Nanobody Variants Against a Bacterial Glyoxalase/Bleomycin Resistance/Dioxygenase Family Protein

The target was a bacterial protein of the glyoxalase/bleomycin resistance protein/dioxygenase family, possibly a single domain of a longer chain. The binder was a nanobody of 113 residues. Every structure, contact and outcome given here was computed by a model; none was measured in an experiment, and whether any of these designs really binds is unknown. Residues are numbered sequentially along each chain shown, not by an antibody scheme.

Target sequence: MELGQFSVGLKVKDIIKSKEFYETLGFIIDPKCGSIADKWLVLEKGTTVIGLFEGMFEANILTFNPPDVRAIEKHLKDNGIAFDTPTQGDSGPTHCVLKDPDDNSIMFDQF

Starting design: EVQLVESGGGVVQPGGSLRLSCVASRIISRIFYGAWYRQTPGNQRDWLATINPRGLTAYADSVKGRFTVSRDNAKNTVYLQMNSLRPEDTALYYCRDDLLQYWGQGTLVTVSS

Structure prediction before any mutation:
């Protein structure tokens, strides 16, 4: 089962300060995703992907971009896992949200 | 505390249009995954539409072509434009941030001749 590209979405207080910090580490902004005006950015260094989100989260979130989120959802439901937000619709882009046993948020987001 | 507030509901004739708004207040500076749902008496809430942070939209088959979800990030607002309204669209309409699982209190739409 393919979980897809992983990234962490970070809750940040000041997206400009956080952007400058990660750029010092060699991260580069993905210009196709987000903006400072929209209060979110995606940064990449090699295979490492970090999202910065100002005022959108209460805690950091683990994200995956799978090719088939509905298959992942079905597998987890078949194993007794509950979802905070299930997938919607029968096909096409969708997402689901759940928590791990320690209340860390996980989002599977299929484009 | 997070509060999602819907507005724009009302009474409209069949074939009419309404625009619903959903705004987040105080804690959230942006609605991340905006979604619209509706509920009729005795039924569960039905998903209608979603708009993600990139502006990609998805719709339930029952409203595709008639309803349009959009967002205005400067106003921290998600909209639902409802056209060609039918009596079966009469319901309590809720907005939700699908990531945070926060619900508004709903706004009533009544479509009657």
């Amino acid at each position: 089962m393919e979980l897809g590209q992983f990234s962490v979405g970070l809750k940040v207080k000041d997206i400009i300060k956080s952007k400058e910090f990660y750029e010092t580490l060699g991260f580069i902004i993905d210009p196709k995703c987000g903006s400072i005006a929209d209060k979110w950015l995606v940064l990449e260094k090699g295979t490492t992907v970090i999202g910065l989100f100002e005022g959108m989260f209460e805690a950091n979130i683990l994200t995956f971009n799978p090719p088939d989120v509905r298959a992942i959802e079905k597998h987890l439901k078949d194993n007794g896992i509950a979802f905070d937000t299930p997938t919607q619709g029968d096909s096409g882009p969708t997402h689901c949200v759940l928590k791990d046993p320690d209340d860390n948020s996980i989002m599977f987001d299929q484009f | 505390e997070v509060q999602l507030v819907e507005s724009g509901g009302g009474v409209v004739q069949p074939g009419g249009s309404l625009r619903l708004s959903c705004v987040a207040s105080r804690i959230i500076s942006r609605i991340f995954y905006g979604a619209w749902y509706r509920q009729t008496p005795g039924n569960q809430r039905d998903w209608l539409a979603t708009i993600n942070p990139r502006g990609l939209t998805a719709y339930a088959d029952s409203v595709k072509g008639r309803f349009t979800v959009s967002r205005d990030n400067a106003k921290n607002t998600v909209y639902l434009q409802m056209n060609s309204l039918r009596p079966e669209d009469t319901a309590l309409y809720y907005c939700r941030d699908d990531l945070l699982q926060y619900w508004g209190q709903g706004t009533l739409v009544t479509v009657s001749s």

In its modelled pose, the starting design used all three CDRs. In CDR1, Phe32 lay against target residues Phe53, Met56 and Phe57, while Tyr33 reached His95, Met107 and Asp109. In CDR2, Pro53 and Arg54 covered target Trp40. In CDR3, Leu99 sat among Phe57, Ile61, Val97 and Met107 of the target, flanked by the polar residues Arg96 and Asp98, which hydrogen-bonded to the Asp84-Thr85 loop and His95. Each mutant below was built on the best design so far, called the baseline.

Mutant 1. Tyr102Gln changed a residue near the end of CDR3. In the baseline, Tyr102 hydrogen-bonded to target Glu58. What this replacement was predicted to produce, where the target is concerned, was essentially unaltered binding, and the baseline was kept. Gln102 made no lasting contact of its own, while binder Leu56 moved against Phe111 and Leu100 against Phe57. Those small apolar gains may have offset the lost hydrogen bond.

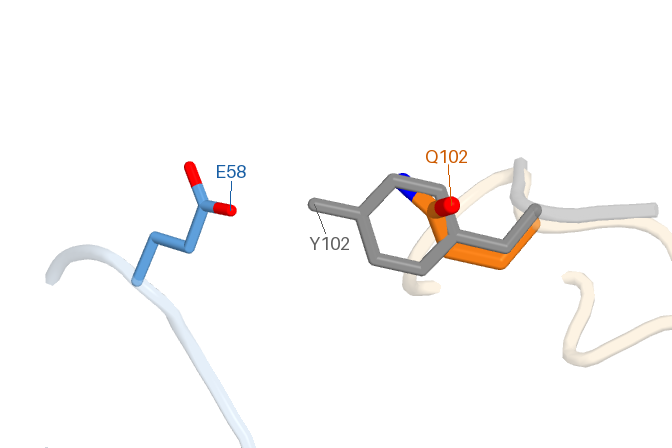
Close-up of Tyr102Gln with target residue Glu58; the old side chain is gray, the new one orange and the target blue. These views use one predicted model apiece and draw its polar contacts as dashes; the text counts only contacts that most of the models share.

Mutant 2. Ser29Arg + Leu99Trp + Leu100Val + Gln101Asn altered CDR1 once and CDR3 three times. Ser29 had shared a backbone-to-backbone hydrogen bond with target Gly55; Leu99 filled the apolar patch of Phe57, Ile61, Val97 and Met107; Leu100 lightly touched Met56, Phe57 and Glu58; Gln101 lay against Asp84. Against the baseline, the four replacements were predicted to leave a much poorer binder, and they were dropped. The model settled on no reliable placement, so there are no new contacts to read. Trp99 may have been too bulky for the space Leu99 had filled, but the effects cannot be separated.

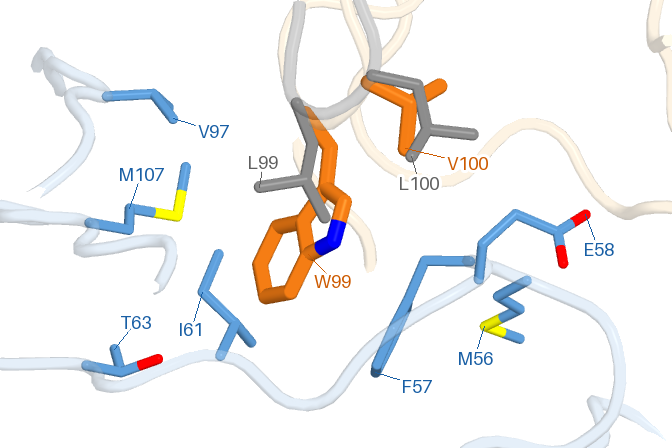
Close-up of Leu99Trp and Leu100Val with target residues Met56, Phe57, Glu58, Ile61, Thr63, Val97 and Met107.

Mutant 3. Tyr33Arg was a single replacement in CDR1. Tyr33 had rested on target His95, Met107 and Asp109 and hydrogen-bonded to Asp109. Introducing Tyr33Arg into the binder was predicted to lower its affinity for the target sharply, so the baseline stood. No dependable pose emerged. The likely reason is the loss of the aromatic ring: a flexible, charged chain covers His95 and Met107 poorly, even with acidic Asp109 nearby.

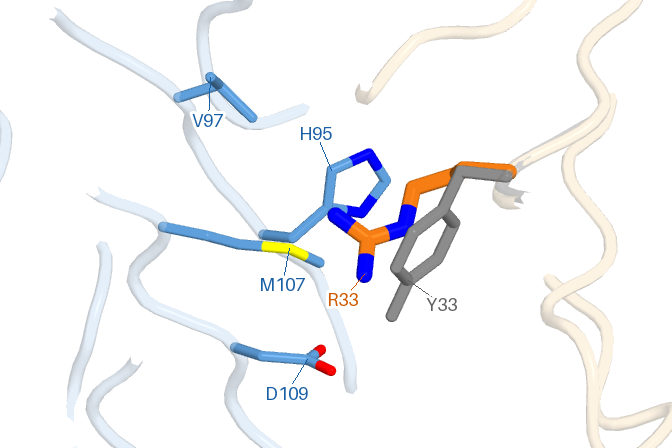
Close-up of Tyr33Arg, laid onto the earlier design's pose, with target residues His95, Val97, Met107 and Asp109.

Mutant 4. Leu99His tested the middle of CDR3 by itself. Leu99 had packed against target Phe57, Ile61, Val97 and Met107, all of them apolar. Predicted status of Leu99His: affinity greatly diminished versus the baseline, which was retained. The binder could not be placed with confidence. Because this was the only change, the loss belongs to position 99, and the probable cause is a polar ring set among greasy side chains.

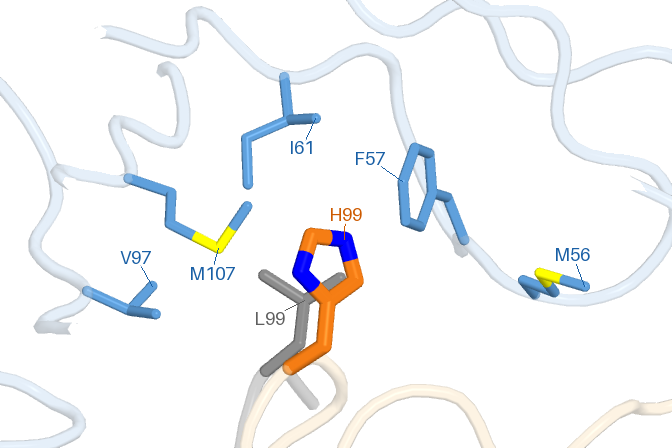
Close-up of Leu99His with target residues Met56, Phe57, Ile61, Val97 and Met107.

Mutant 5. Arg30Val + Phe32Trp + Asp98Ala + Leu99Tyr spanned CDR1 and CDR3. Arg30 had lain along target Lys39 and Met56, and Phe32 along Phe53, Met56 and Phe57. Asp98 had hydrogen-bonded to Thr85, through its backbone, and to His95, while Leu99 occupied its apolar patch. What the set was predicted to produce, where the target is concerned, was far weaker binding, and none of it was carried forward. Again no trustworthy pose was found. Asp98Ala removed an acidic group able to pair with His95, which may have contributed, but no single replacement can be blamed.

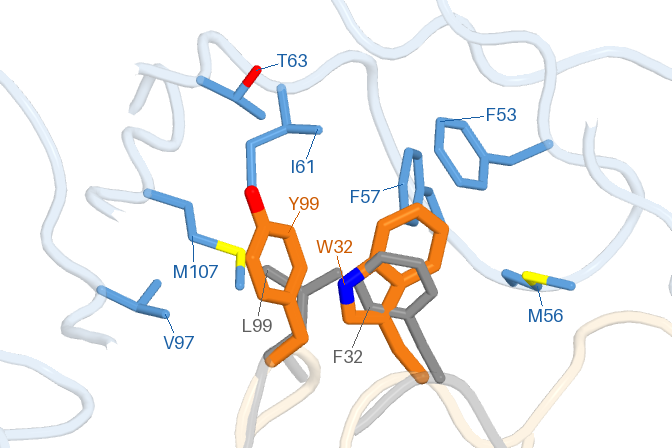
Close-up of Phe32Trp and Leu99Tyr, laid onto the earlier design's pose, with target residues Phe53, Met56, Phe57, Ile61, Thr63, Val97 and Met107.

Mutant 6. Ser29Lys + Arg54Val + Arg96Tyr + Gln101Lys touched every CDR. Ser29 had bonded backbone to backbone with target Gly55, Arg54 had covered Trp40 and Phe111, Arg96 had hydrogen-bonded to Thr85 and the backbone of Asp84, and Gln101 had lain on Asp84. Against the baseline, this mutant was predicted to be a much poorer binder, and the baseline remained. The modelled complex was too uncertain to show new contacts. Two arginines that had met the target were gone, a plausible but unisolated cause.

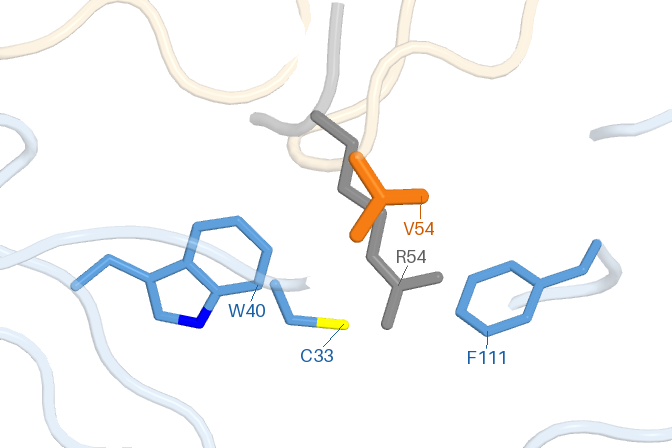
Close-up of Arg54Val with target residues Cys33, Trp40 and Phe111.

Mutant 7. Arg96Leu was a lone replacement at the start of CDR3, where Arg96 had hydrogen-bonded to the target's Thr85 and to the backbone of Asp84. Introducing it into the binder was predicted to lower affinity for the target, though not drastically, and the baseline was kept. Leu96 touched nothing steadily. Gln101 picked up a hydrogen bond to Thr85 and Ser29 packed on Gly55, while Asn73 lost its packing on Asp38. Leucine's side chain cannot form hydrogen bonds, which probably explains the drop.

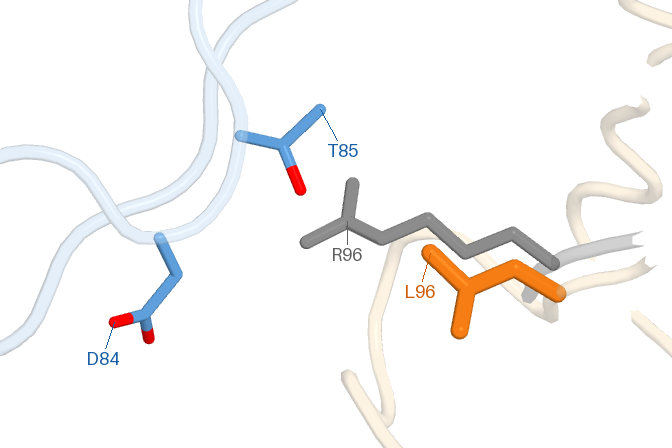
Close-up of Arg96Leu with target residues Asp84 and Thr85.

Mutant 8. Arg96Ser + Tyr102Ile changed both ends of the CDR3 contact region. Arg96 held Asp84 and Thr85 as before, and Tyr102 hydrogen-bonded to target Glu58. Predicted status of the pair: affinity diminished versus the baseline, which stayed in place. Neither new side chain kept a steady contact. Gln101 again gained a hydrogen bond to Thr85, and Phe32 lost its packing on Met56. Serine is probably too short to replace arginine's reach, although the pair leaves the shares of blame open.

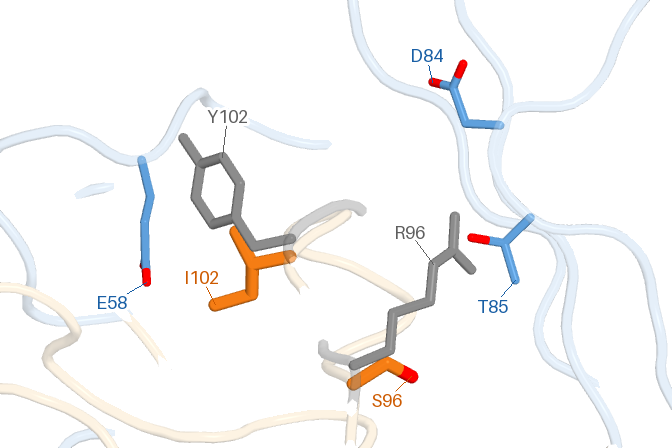
Close-up of Arg96Ser and Tyr102Ile with target residues Glu58, Asp84 and Thr85.

Mutant 9. Tyr33Trp + Ala58Ile + Leu99Val + Leu100Phe combined changes in all three CDRs. Tyr33 had contacted target His95, Met107 and Asp109; Ala58, in CDR2, had only grazed Pro93; Leu99 held the apolar patch; and Leu100 lay loosely by Met56, Phe57 and Glu58. What the four were predicted to produce, where the target is concerned, was tighter binding, and together they became the new baseline. Trp33 kept the same three neighbors without the hydrogen bond, Ile58 packed on Thr94, Phe100 packed on Phe57, and Val99 made lighter contact than leucine had. Thr50 and Asp98 gained hydrogen bonds to Gln88, although Asp98 left His95 and Asp61 came near like-charged Asp90. Larger apolar surfaces at 33, 58 and 100 may account for the gain, but it was shared among four changes.

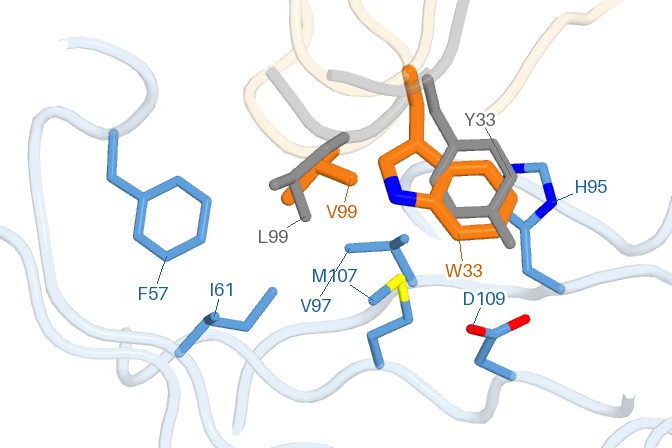
Close-up of Tyr33Trp and Leu99Val with target residues Phe57, Ile61, His95, Val97, Met107 and Asp109.

Mutant 10. Leu56Met + Ile58Val made two conservative changes in CDR2. Leu56 had packed on target Pro93 and Ile58 on Thr94. Against the baseline, the pair was predicted to leave a poorer binder, and it was not adopted. Met56 held no steady contact and Val58 only brushed Pro93; Asp98 returned to His95. Valine is smaller than isoleucine, so reduced apolar contact probably contributed, though the two positions were not tested apart.

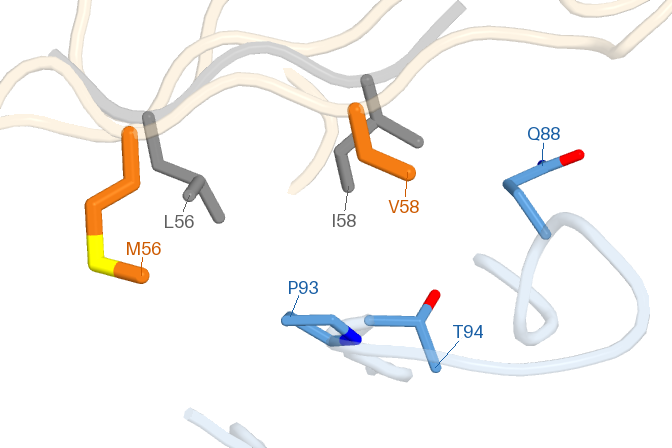
Close-up of Ile58Val and Leu56Met with target residues Gln88, Pro93 and Thr94.

Mutant 11. Ser29Asn + Ile31Leu worked within CDR1. Ser29 shared a backbone-to-backbone hydrogen bond with target Gly55, while Ile31 had no steady contact. Introducing the pair into the binder was predicted to raise its affinity for the target, and both replacements entered the baseline. Asn29 preserved the Gly55 bond, and Leu31 lightly touched Met56. Ile27 now packed on Glu58, and Asp98 on His95. These contacts are modest and do not clearly explain the improvement, nor do they show which replacement mattered.

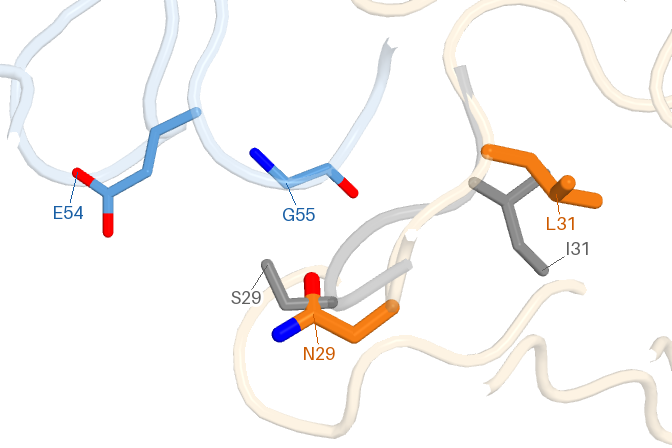
Close-up of Ser29Asn and Ile31Leu with target residues Glu54 and Gly55.

Mutant 12. Phe32Tyr was a single replacement in CDR1, adding one hydroxyl group to the ring. Phe32 had packed on target Trp40, Phe53, Met56 and Phe57. Predicted status of Phe32Tyr: affinity improved over the baseline, so Tyr32 was carried forward. Its side chain hydrogen-bonded to the backbone of Lys39 and Glu54 while still packing on Trp40, Phe53 and Met56. Val99 and Phe100 also settled on Ile61, though Ile27 left Glu58 and Asp98 no longer packed on His95. The likely advantage is a ring that keeps its apolar contacts and gains polar ones.

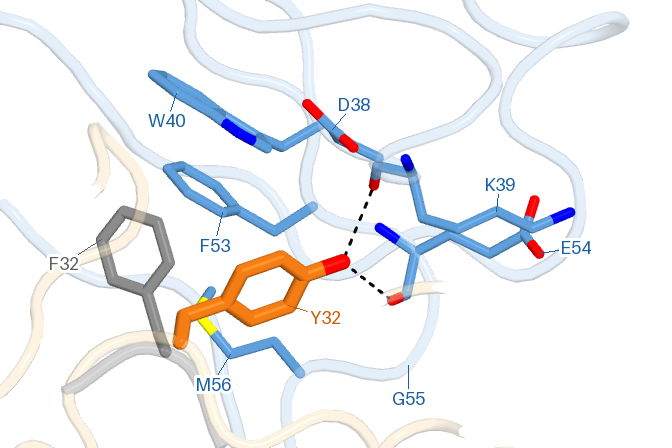
Close-up of Phe32Tyr with target residues Asp38, Lys39, Trp40, Phe53, Glu54, Gly55 and Met56.

Mutant 13. Asn29Gly + Tyr32Gln + Thr50Met + Arg54Lys altered CDR1 and CDR2. Asn29 had packed on target Phe57; Tyr32 held the contacts just described; Thr50 hydrogen-bonded to Gln88; Arg54 covered Trp40 and Phe111 and formed a salt bridge with Asp109. What the four were predicted to produce, where the target is concerned, was much weaker binding, and the baseline was unchanged. The binder shifted on the target. Gln32 kept only Trp40 and Met56, Lys54 only Phe111, Met50 moved to His95, and Gly29 touched nothing steadily. Losing the aromatic ring at 32 probably hurt, but four changes came together.

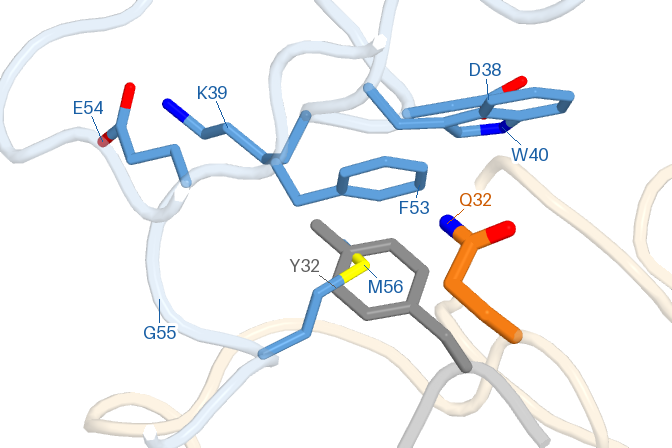
Close-up of Tyr32Gln with target residues Asp38, Lys39, Trp40, Phe53, Glu54, Gly55 and Met56.

Mutant 14. Trp33Tyr + Phe100Leu restored the starting residues at two positions. Trp33 had packed on target Phe53, His95 and Met107, and Phe100 on Met56, Glu58, Ala59 and Ile61. Against the baseline, the pair was predicted to leave a poorer binder, and the larger rings were kept. Tyr33 recovered its hydrogen bond to Asp109 but lost Phe53; Leu100 packed only on Phe57; and Arg54 lost its salt bridge with Asp109. The smaller side chains probably gave up useful apolar contact.

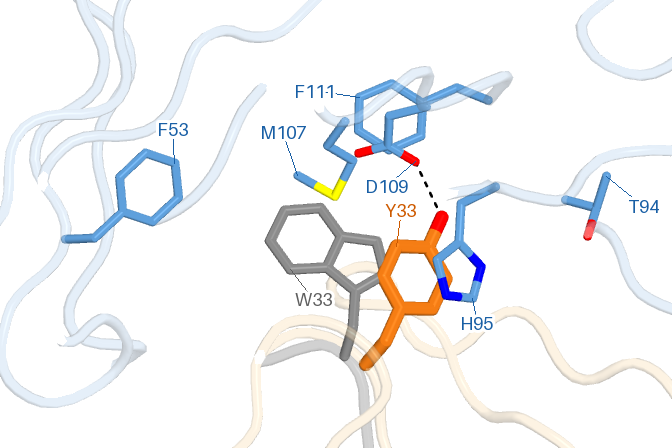
Close-up of Trp33Tyr with target residues Phe53, Thr94, His95, Met107, Asp109 and Phe111.

Mutant 15. Arg30Leu + Arg54Trp removed two positive charges, one in CDR1 and one in CDR2. Arg30 had packed on target Lys39 and bonded backbone to backbone with Gly55; Arg54 had covered Trp40 and Phe111 and bridged to Asp109. Introducing the pair was predicted to lower the binder's affinity for the target, and the baseline stood. Leu30 kept both contacts and added Met56, and Trp54 still packed on Trp40 and Phe111. Uncharged tryptophan cannot form the salt bridge with Asp109, which is the likeliest cost.

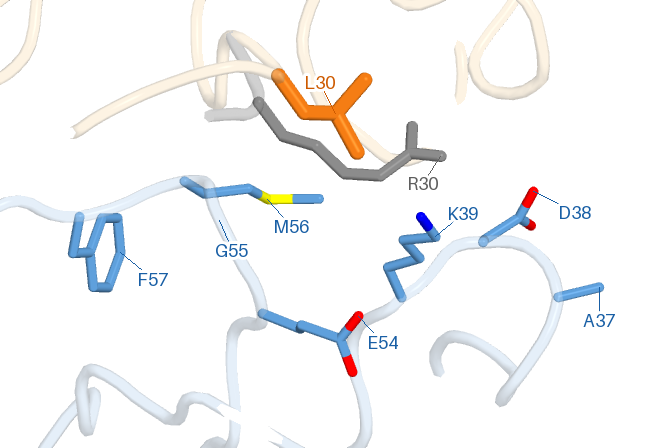
Close-up of Arg30Leu with target residues Ala37, Asp38, Lys39, Glu54, Gly55, Met56 and Phe57.

Mutant 16. Asn29Leu + Trp33Asn changed two CDR1 residues. Asn29 had packed on target Phe57, and Trp33 on Phe53, His95 and Met107. Predicted status of the pair: affinity greatly diminished versus the baseline, which was retained. The model gave no reliable placement. Asparagine is small and polar where a broad aromatic ring had been, a probable cause, though Asn29Leu was not tested alone.

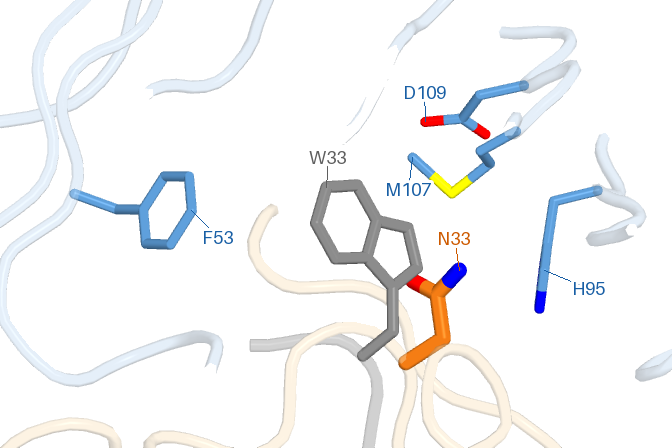
Close-up of Trp33Asn with target residues Phe53, His95, Met107 and Asp109.

Mutant 17. Tyr32Leu was a single replacement in CDR1, where Tyr32 had hydrogen-bonded to the backbone of target Lys39 and Glu54 and packed on the residues around them. What it was predicted to produce, where the target is concerned, was far weaker binding, and Tyr32 stayed. Leu32 still met Trp40, Phe53 and Met56, but Arg30 moved from Lys39 and Gly55 to Ala37 and Asp38, and Arg54 left Trp40. Leucine offers neither ring nor hydroxyl, and the loss of both probably mattered.

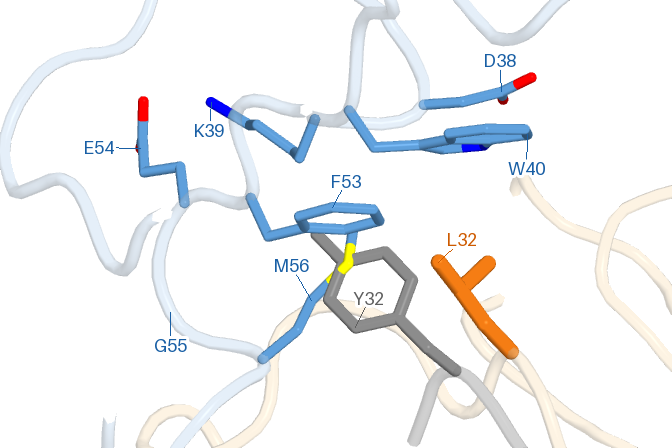
Close-up of Tyr32Leu with target residues Asp38, Lys39, Trp40, Phe53, Glu54, Gly55 and Met56.

The overall best was therefore mutant 12, predicted to bind far better than the starting design. It carried Ser29Asn, Ile31Leu, Phe32Tyr, Tyr33Trp, Ala58Ile, Leu99Val and Leu100Phe.

Final design: EVQLVESGGGVVQPGGSLRLSCVASRIINRLYWGAWYRQTPGNQRDWLATINPRGLTIYADSVKGRFTVSRDNAKNTVYLQMNSLRPEDTALYYCRDDVFQYWGQGTLVTVSS

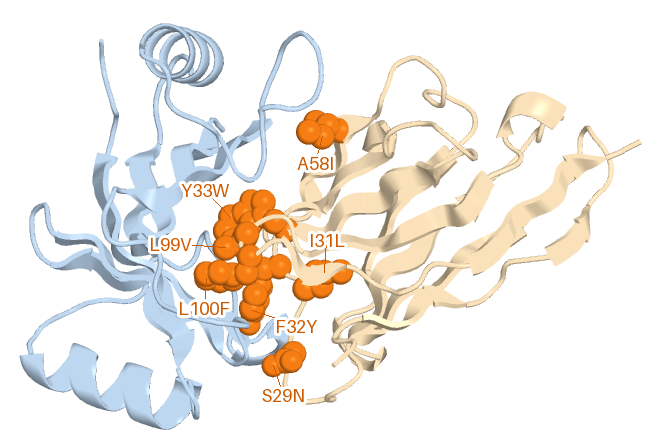
The whole final complex, with the target pale blue, the binder pale orange and the side chains that differ from the start shown as orange spheres.

What this target wants, as far as the predictions show, is an aromatic and apolar center with polar contacts around it. Binder position 32 favored tyrosine, whose ring suits Trp40, Phe53 and Met56 and whose hydroxyl adds polar contacts; leucine alone was very costly there. Position 33 favored an aromatic residue, with tryptophan in the best design and arginine alone strongly disfavored. Position 99 favored a modest aliphatic side chain. Histidine failed there alone, and tryptophan and tyrosine appeared only in failed combinations. Phenylalanine at 100 and isoleucine at 58 came with gains, but always alongside other changes.

Around that center, Arg96 was worth keeping for its hydrogen bonds to Asp84 and Thr85, since leucine alone weakened predicted binding. Arg54 also looked valuable beside Trp40, Phe111 and Asp109, though valine, lysine and tryptophan were tried there only in combinations. Position 102 tolerated glutamine. The predictions favor avoiding charge at 33, polar or bulky side chains at 99, and the loss of the aromatic ring at 32.